The target is transcription elongation factor GreB from Cytophagales: MSRAFVKEDNAGEPPIIPQRPALPPGATNYITPQGLTQLKEELALLEAERAQTEANHEDEANRTRQLTILNAQLSALTQRLASARVIDPQTQPSDEVRFGATVELQTISGGKKNMKRLLTIVGVDEASIMENKIAFVAPLARAVIGAKVGQTVLLQMGKVAETVKVASVTYKR

The starting design is a 73-residue minibinder: SAIGELRRMVRRLRRLYRQLAMESDADRFQRIIEQWTRGERELVRRGEAVGPAGVRIVRDFRLEVLPIIHAVH

Structure prediction before any mutation:
């Protein structure tokens, strides 16, 4: 929403510009093959949007604003792609939780006993509540990475502690 | 319109994730997760059905919520 007499200063309330989450300092940018494909598709969409916006001169203030947003998004995505390290699931240990694992956890104590959870350890850009995907840097993922099938792991999430068993570990394809 | 419907769905989900970030009761937290999961699944499906404009709306929303997803895990 812009004011008529202050065209360049359209700052009543700043828009929410989505920011790509930062990797922790020193962390390797691990990504799944599916995640790499997803980021490349996002890159193609953003590049097409930028080309369309560059060619559209109907409203120069809006064009400049949209290009600023798109260029920031493209810069962040390009940097993320440049640092990506793809982990081949076929090279992972079959019985140990590593990056890319789908892990079945069974609650032993501290929660709903015998409750089962299925989660997949993925890159920072791939996390999703809906798909039960957690970033490898998240506390839950860090607690289970390195565990073997049958092993009991203590999950410490803030003030809540829960003991779980690693019931299964699988790797896609 | 189909775009207007998508934007209304995004606004509802945005409200839910803000509630999720603030919720300390375990039962209410779980119910919000379930509402979120159903709502996001429907948003993705409808966004794809709309075409490129719908896909962009969904993509921007998913990027917006990544920091919250990292924080709740």

The binder's second and third helices meet a site that includes the target's P18, R20 and P21 in a loop, its acidic E42 and E49 on a helix, and a largely nonpolar patch around its I129, M130 and I134. However plausible they look, all structures and outcomes here are computed, not measured. Each variant is compared with its parent, the best design so far.

True or false: L66K, replacing a helix 3 leucine that rests against the target's P21, D125 and A127, strengthens binding? False; predicted binding gets far weaker. No reliable bound arrangement emerges, perhaps because burying lysine's charge here is costly, even with an aspartate nearby.

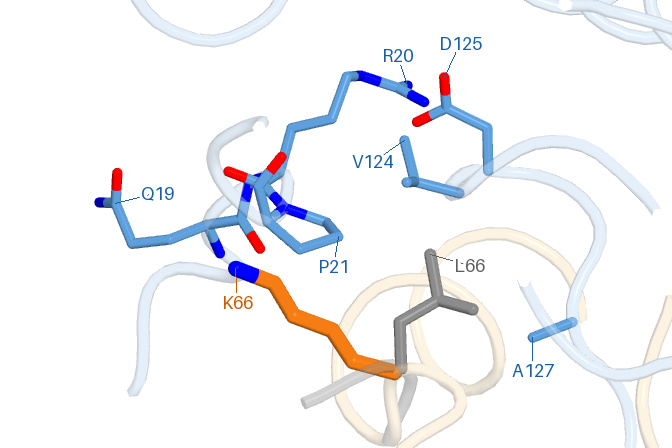
L66K near the target's P21, D125 and A127, with the old side chain gray, the new one orange and target residues blue. The close-ups each come from a single predicted structure, whose polar contacts are dashed; only those that persist from model to model count as bonds in the text.

With T37Q, where the helix 2 threonine touches the target's M130, does the binder become less sticky? No, it is predicted to become stickier. Glutamine keeps that contact, touches target I129, and hydrogen-bonds to the I129 backbone and to target N132. Its longer reach probably makes these bonds possible. T37Q is carried forward.

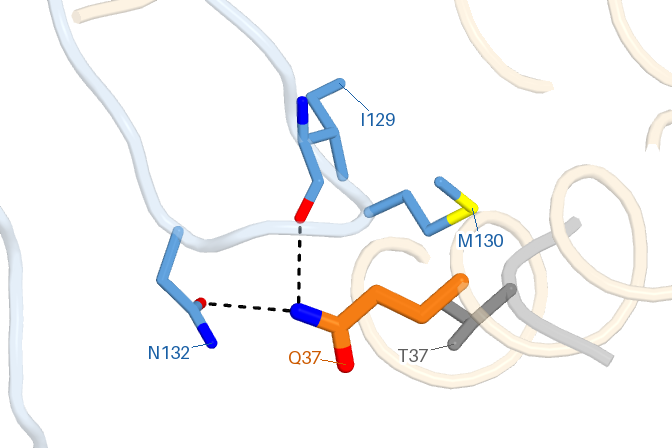
T37Q with the target's I129, M130 and N132.

Would you regret ordering Q30S, which shortens a helix 2 glutamine lying against the target's M115? Probably; predicted binding gets much worse. The binder has no convincing placement, and serine may be too short to preserve the contact.

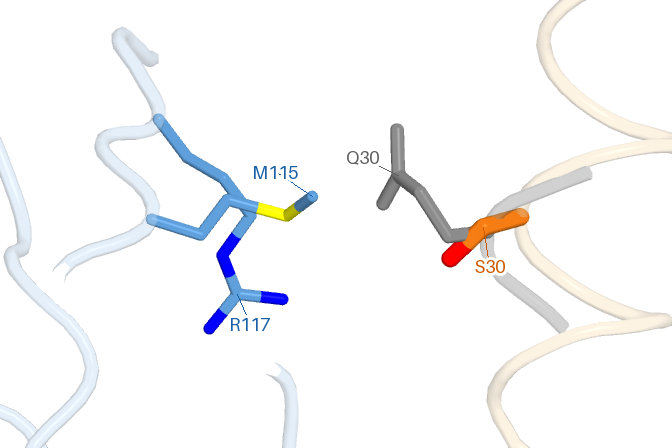
Q30S with the target's M115 and R117.

Where does R59P, replacing a helix 3 arginine salt-bridged to the target's E49, stand relative to the parent? Far behind in predicted binding, with no dependable complex. Proline removes the positive charge and probably distorts the helix too.

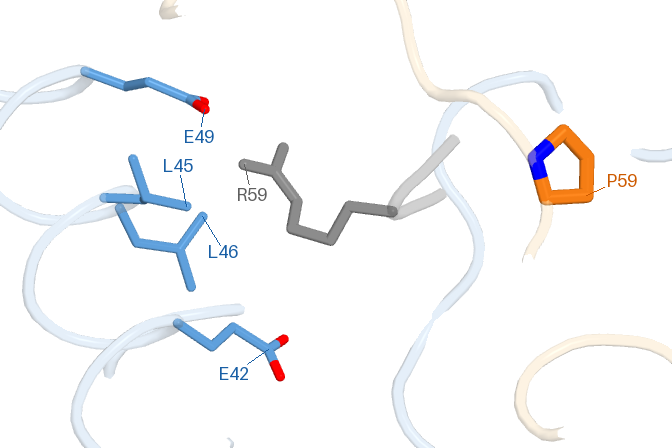
R59P with the target's E42, L45, L46 and E49.

True or false: A26P, at a helix 2 alanine touching the target's E162, strengthens binding? False; computed binding falls sharply. Proline makes no lasting target contact, binder F29 leaves target M157 and V160, and binder V72 loses its backbone hydrogen bond to target G158. The binder seems to sit differently along this edge.

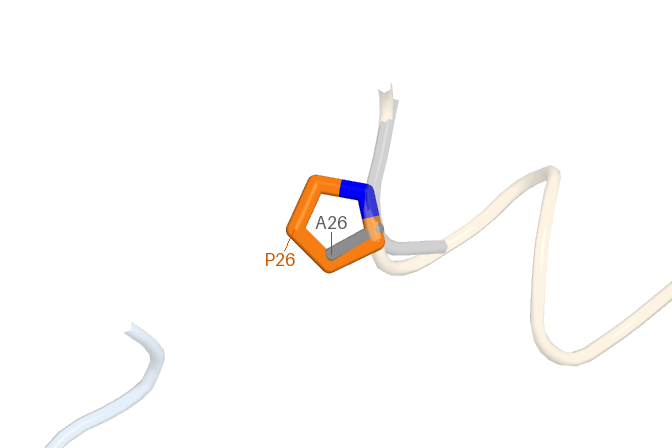
A26P, with no target residue near enough to draw.

The binder's terminal histidine touches target I134 and L140, with a backbone hydrogen bond to the latter. Does H73L make it less sticky? No, much stickier in the prediction. Leucine keeps the backbone bond and lies against target I129 and I134, although binder A26 leaves target E162. A nonpolar side chain likely suits these isoleucines better. The parent is now T37Q+H73L.

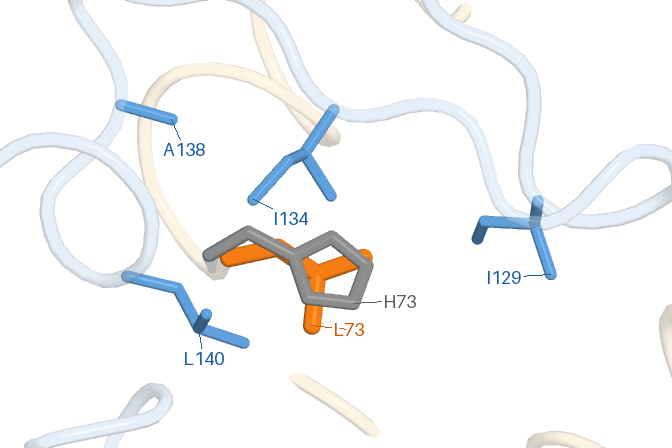
H73L with the target's I129, I134, A138 and L140.

Is R41K, at a helix 2 arginine resting on the target's M130, a replacement you would regret? Not really; predicted binding is about the same. Lysine keeps the contact, suggesting that either long side chain will serve.

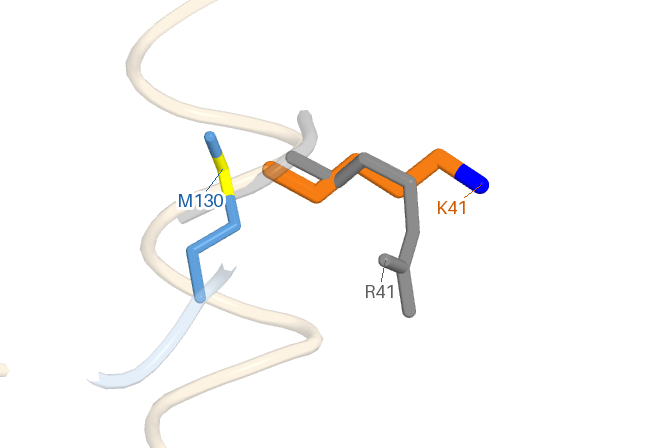
R41K with the target's M130.

Where does V44G, removing a helix 2 side chain that also meets target M130, leave the binder? Far behind the parent in modelled binding, without a well-defined docking position. Glycine offers no nonpolar side chain and may also loosen the helix.

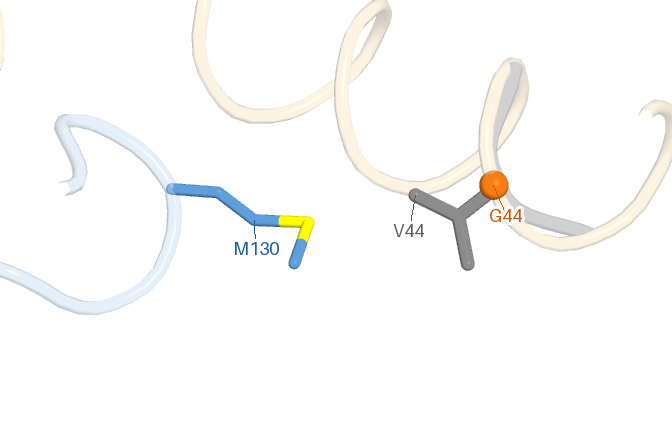
V44G with the target's M130.

True or false: P67V, replacing the helix 3 proline against the target's P21, strengthens binding? False; predicted binding gets weaker. Valine keeps that contact and binder L66 gains one with target D125, but binder H70 loses its packing and hydrogen bond with target V124. Proline may shape the helix so that H70 can reach.

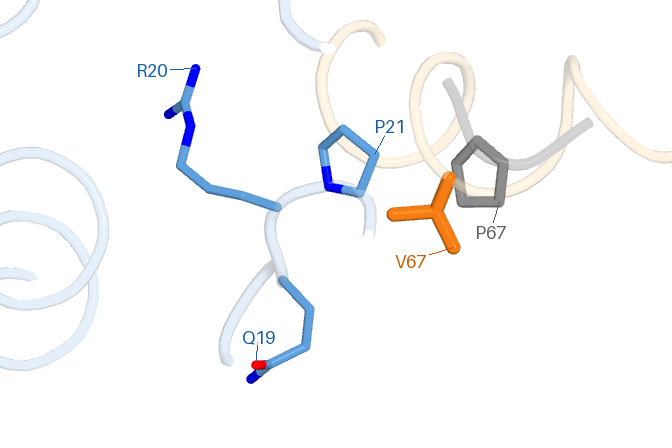
P67V with the target's Q19, R20 and P21.

With S24Q, at a loop serine that only grazes the target's K159 and V160, is the binder less sticky? No, it is predicted to be about equally sticky. Glutamine settles against K159, but this peripheral contact apparently adds little.

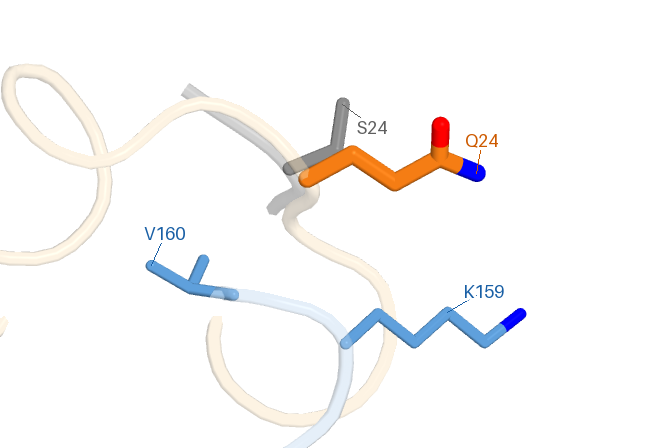
S24Q with the target's K159 and V160.

Would you regret W36I, which trades the helix 2 tryptophan on target I129 for something smaller? No, it improves predicted binding. Isoleucine keeps the contact and binder Y17 now reaches I129 too, while binder H70 leaves target A135. Less bulk may allow a closer fit around I129. The parent becomes W36I+T37Q+H73L.

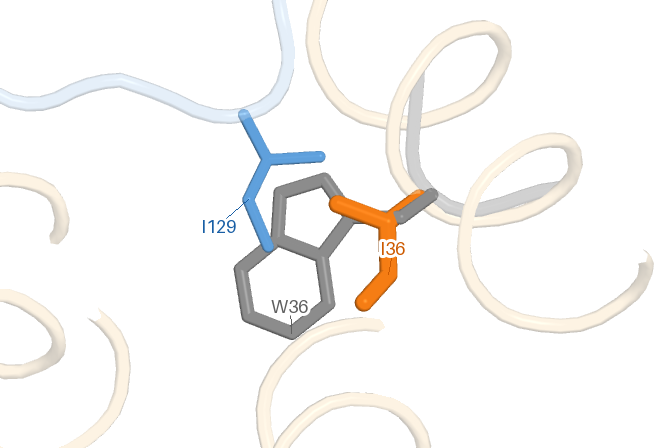
W36I with the target's I129.

How does D60Y, at a helix 3 aspartate touching the target's P18, compare with the parent? It is level in predicted binding. Tyrosine touches target I17 and P18 and hydrogen-bonds to target Q73. Binder R11 gains target E13 while binder R56 loses target E49, so the changes may offset each other.

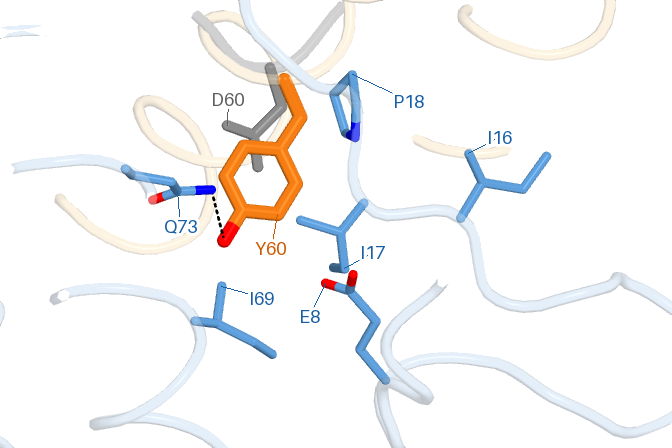
D60Y with the target's I16, I17, P18 and Q73.

True or false: E23L, at a loop glutamate that just brushes the target's K159 and V160, strengthens binding? False; computed binding is essentially unchanged. Leucine skims the same residues, probably too lightly for its chemistry to matter.

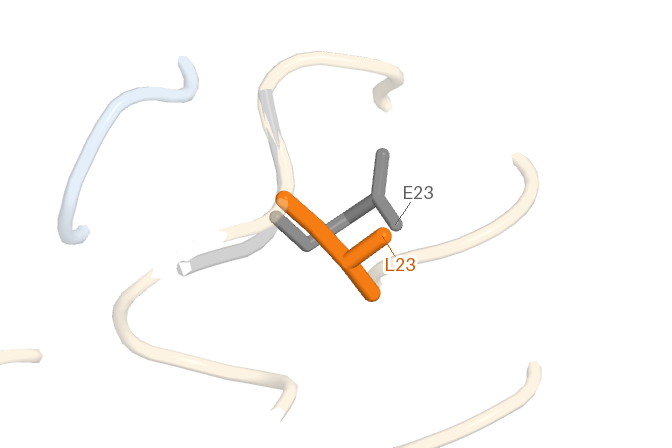
E23L, with no target residue near enough to draw.

Does D60N, neutralizing the aspartate beside target P18, make the binder less sticky? No, predicted stickiness is about equal. Asparagine still touches P18 and, like tyrosine, suggests that the negative charge is dispensable.

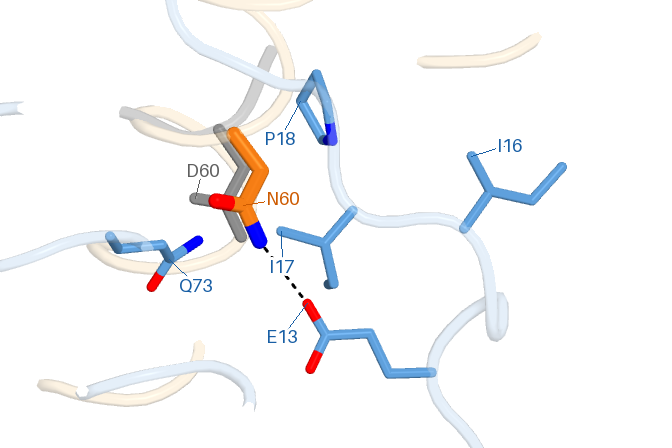
D60N with the target's I16, I17, P18 and Q73.

Would you regret A26P in the current parent, where the alanine only skims the target's G110, G111, V160 and E162? Not really; predicted binding holds steady. Proline now rests on G110, G111 and V160. The same replacement is very costly before H73L and W36I are present, so its effect appears to depend on the rest of the binder.

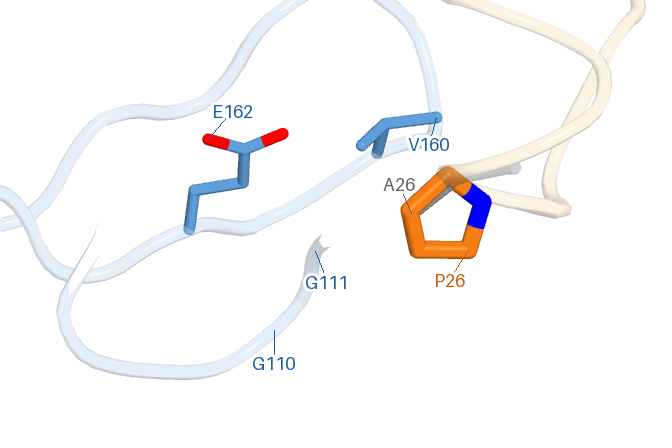
A26P with the target's G110, G111, V160 and E162.

Where does L73F stand, given that the leucine touches target I129, I134 and M157 and shares a backbone hydrogen bond with target L140? Level with the parent in modelled binding. Phenylalanine keeps all of these and also presses against L140. Binder I69 gains target S128, but binder I33 loses target I129. The larger ring seems to fit without a net benefit.

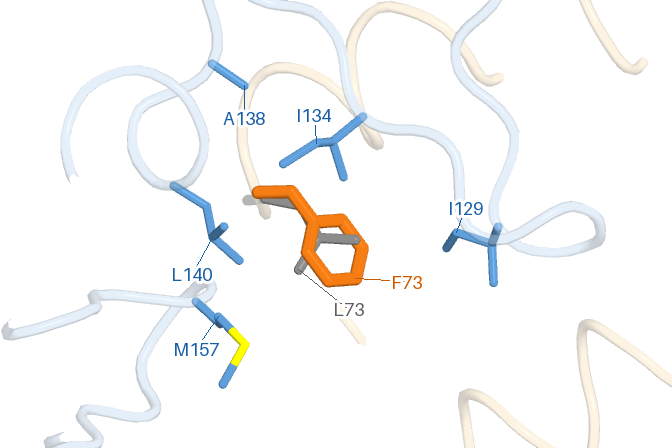
L73F with the target's I129, I134, L140 and M157.

True or false: E40S, shortening a helix 2 glutamate against the target's M130, strengthens binding? False; predicted binding hardly moves. Serine still touches M130, while binder H70 gains target P21 and binder E64 loses target P18. Neither length nor charge seems essential here.

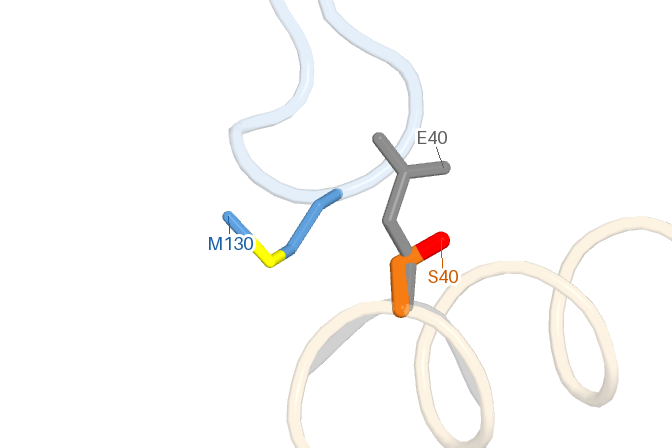
E40S with the target's M130.

With S24R, at the loop serine lightly touching target K159 and V160, does the binder become less sticky? No, it is expected to be about as sticky. Arginine lies against K159, and the added contact may balance the repulsion between their positive charges.

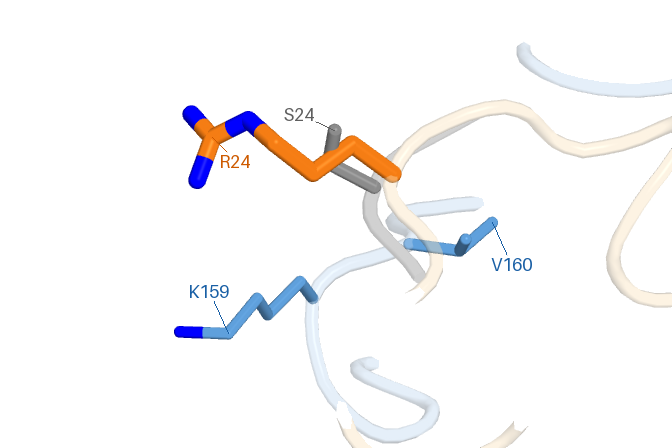
S24R with the target's K159 and V160.

The best design, W36I+T37Q+H73L, is predicted to bind far better than the start: SAIGELRRMVRRLRRLYRQLAMESDADRFQRIIEQIQRGERELVRRGEAVGPAGVRIVRDFRLEVLPIIHAVL

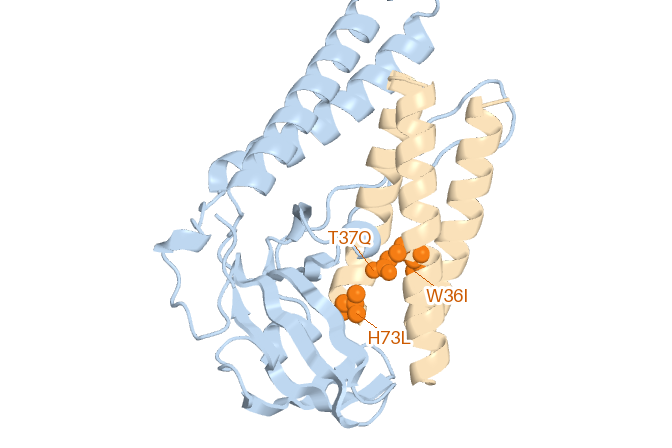
The final complex, with the target pale blue, the binder pale orange and the side chains that differ from the start as orange spheres.

The predictions favor a binder that surrounds the target's I129 with nonpolar surface, supplied here by Y17, I33, I36, I69 and L73. Binder position 36 does better with isoleucine than tryptophan, and position 73 with leucine or phenylalanine than histidine. At 37, glutamine is favored over threonine, adding hydrogen bonds to the target's I129 backbone and N132.

They also favor keeping the binder's Q30 against target M115, V44 against target M130, R59 paired with target E49, and L66 and P67 against target P21. Binder positions 23, 24, 40, 41 and 60 tolerate the replacements tried, but extra contacts there bring no predicted gain. The changes to avoid are lysine at 66, serine at 30, glycine at 44 and valine at 67. Proline needs judging site by site: it is preferred at 67, harmful at 59, and dependent on the parent at 26.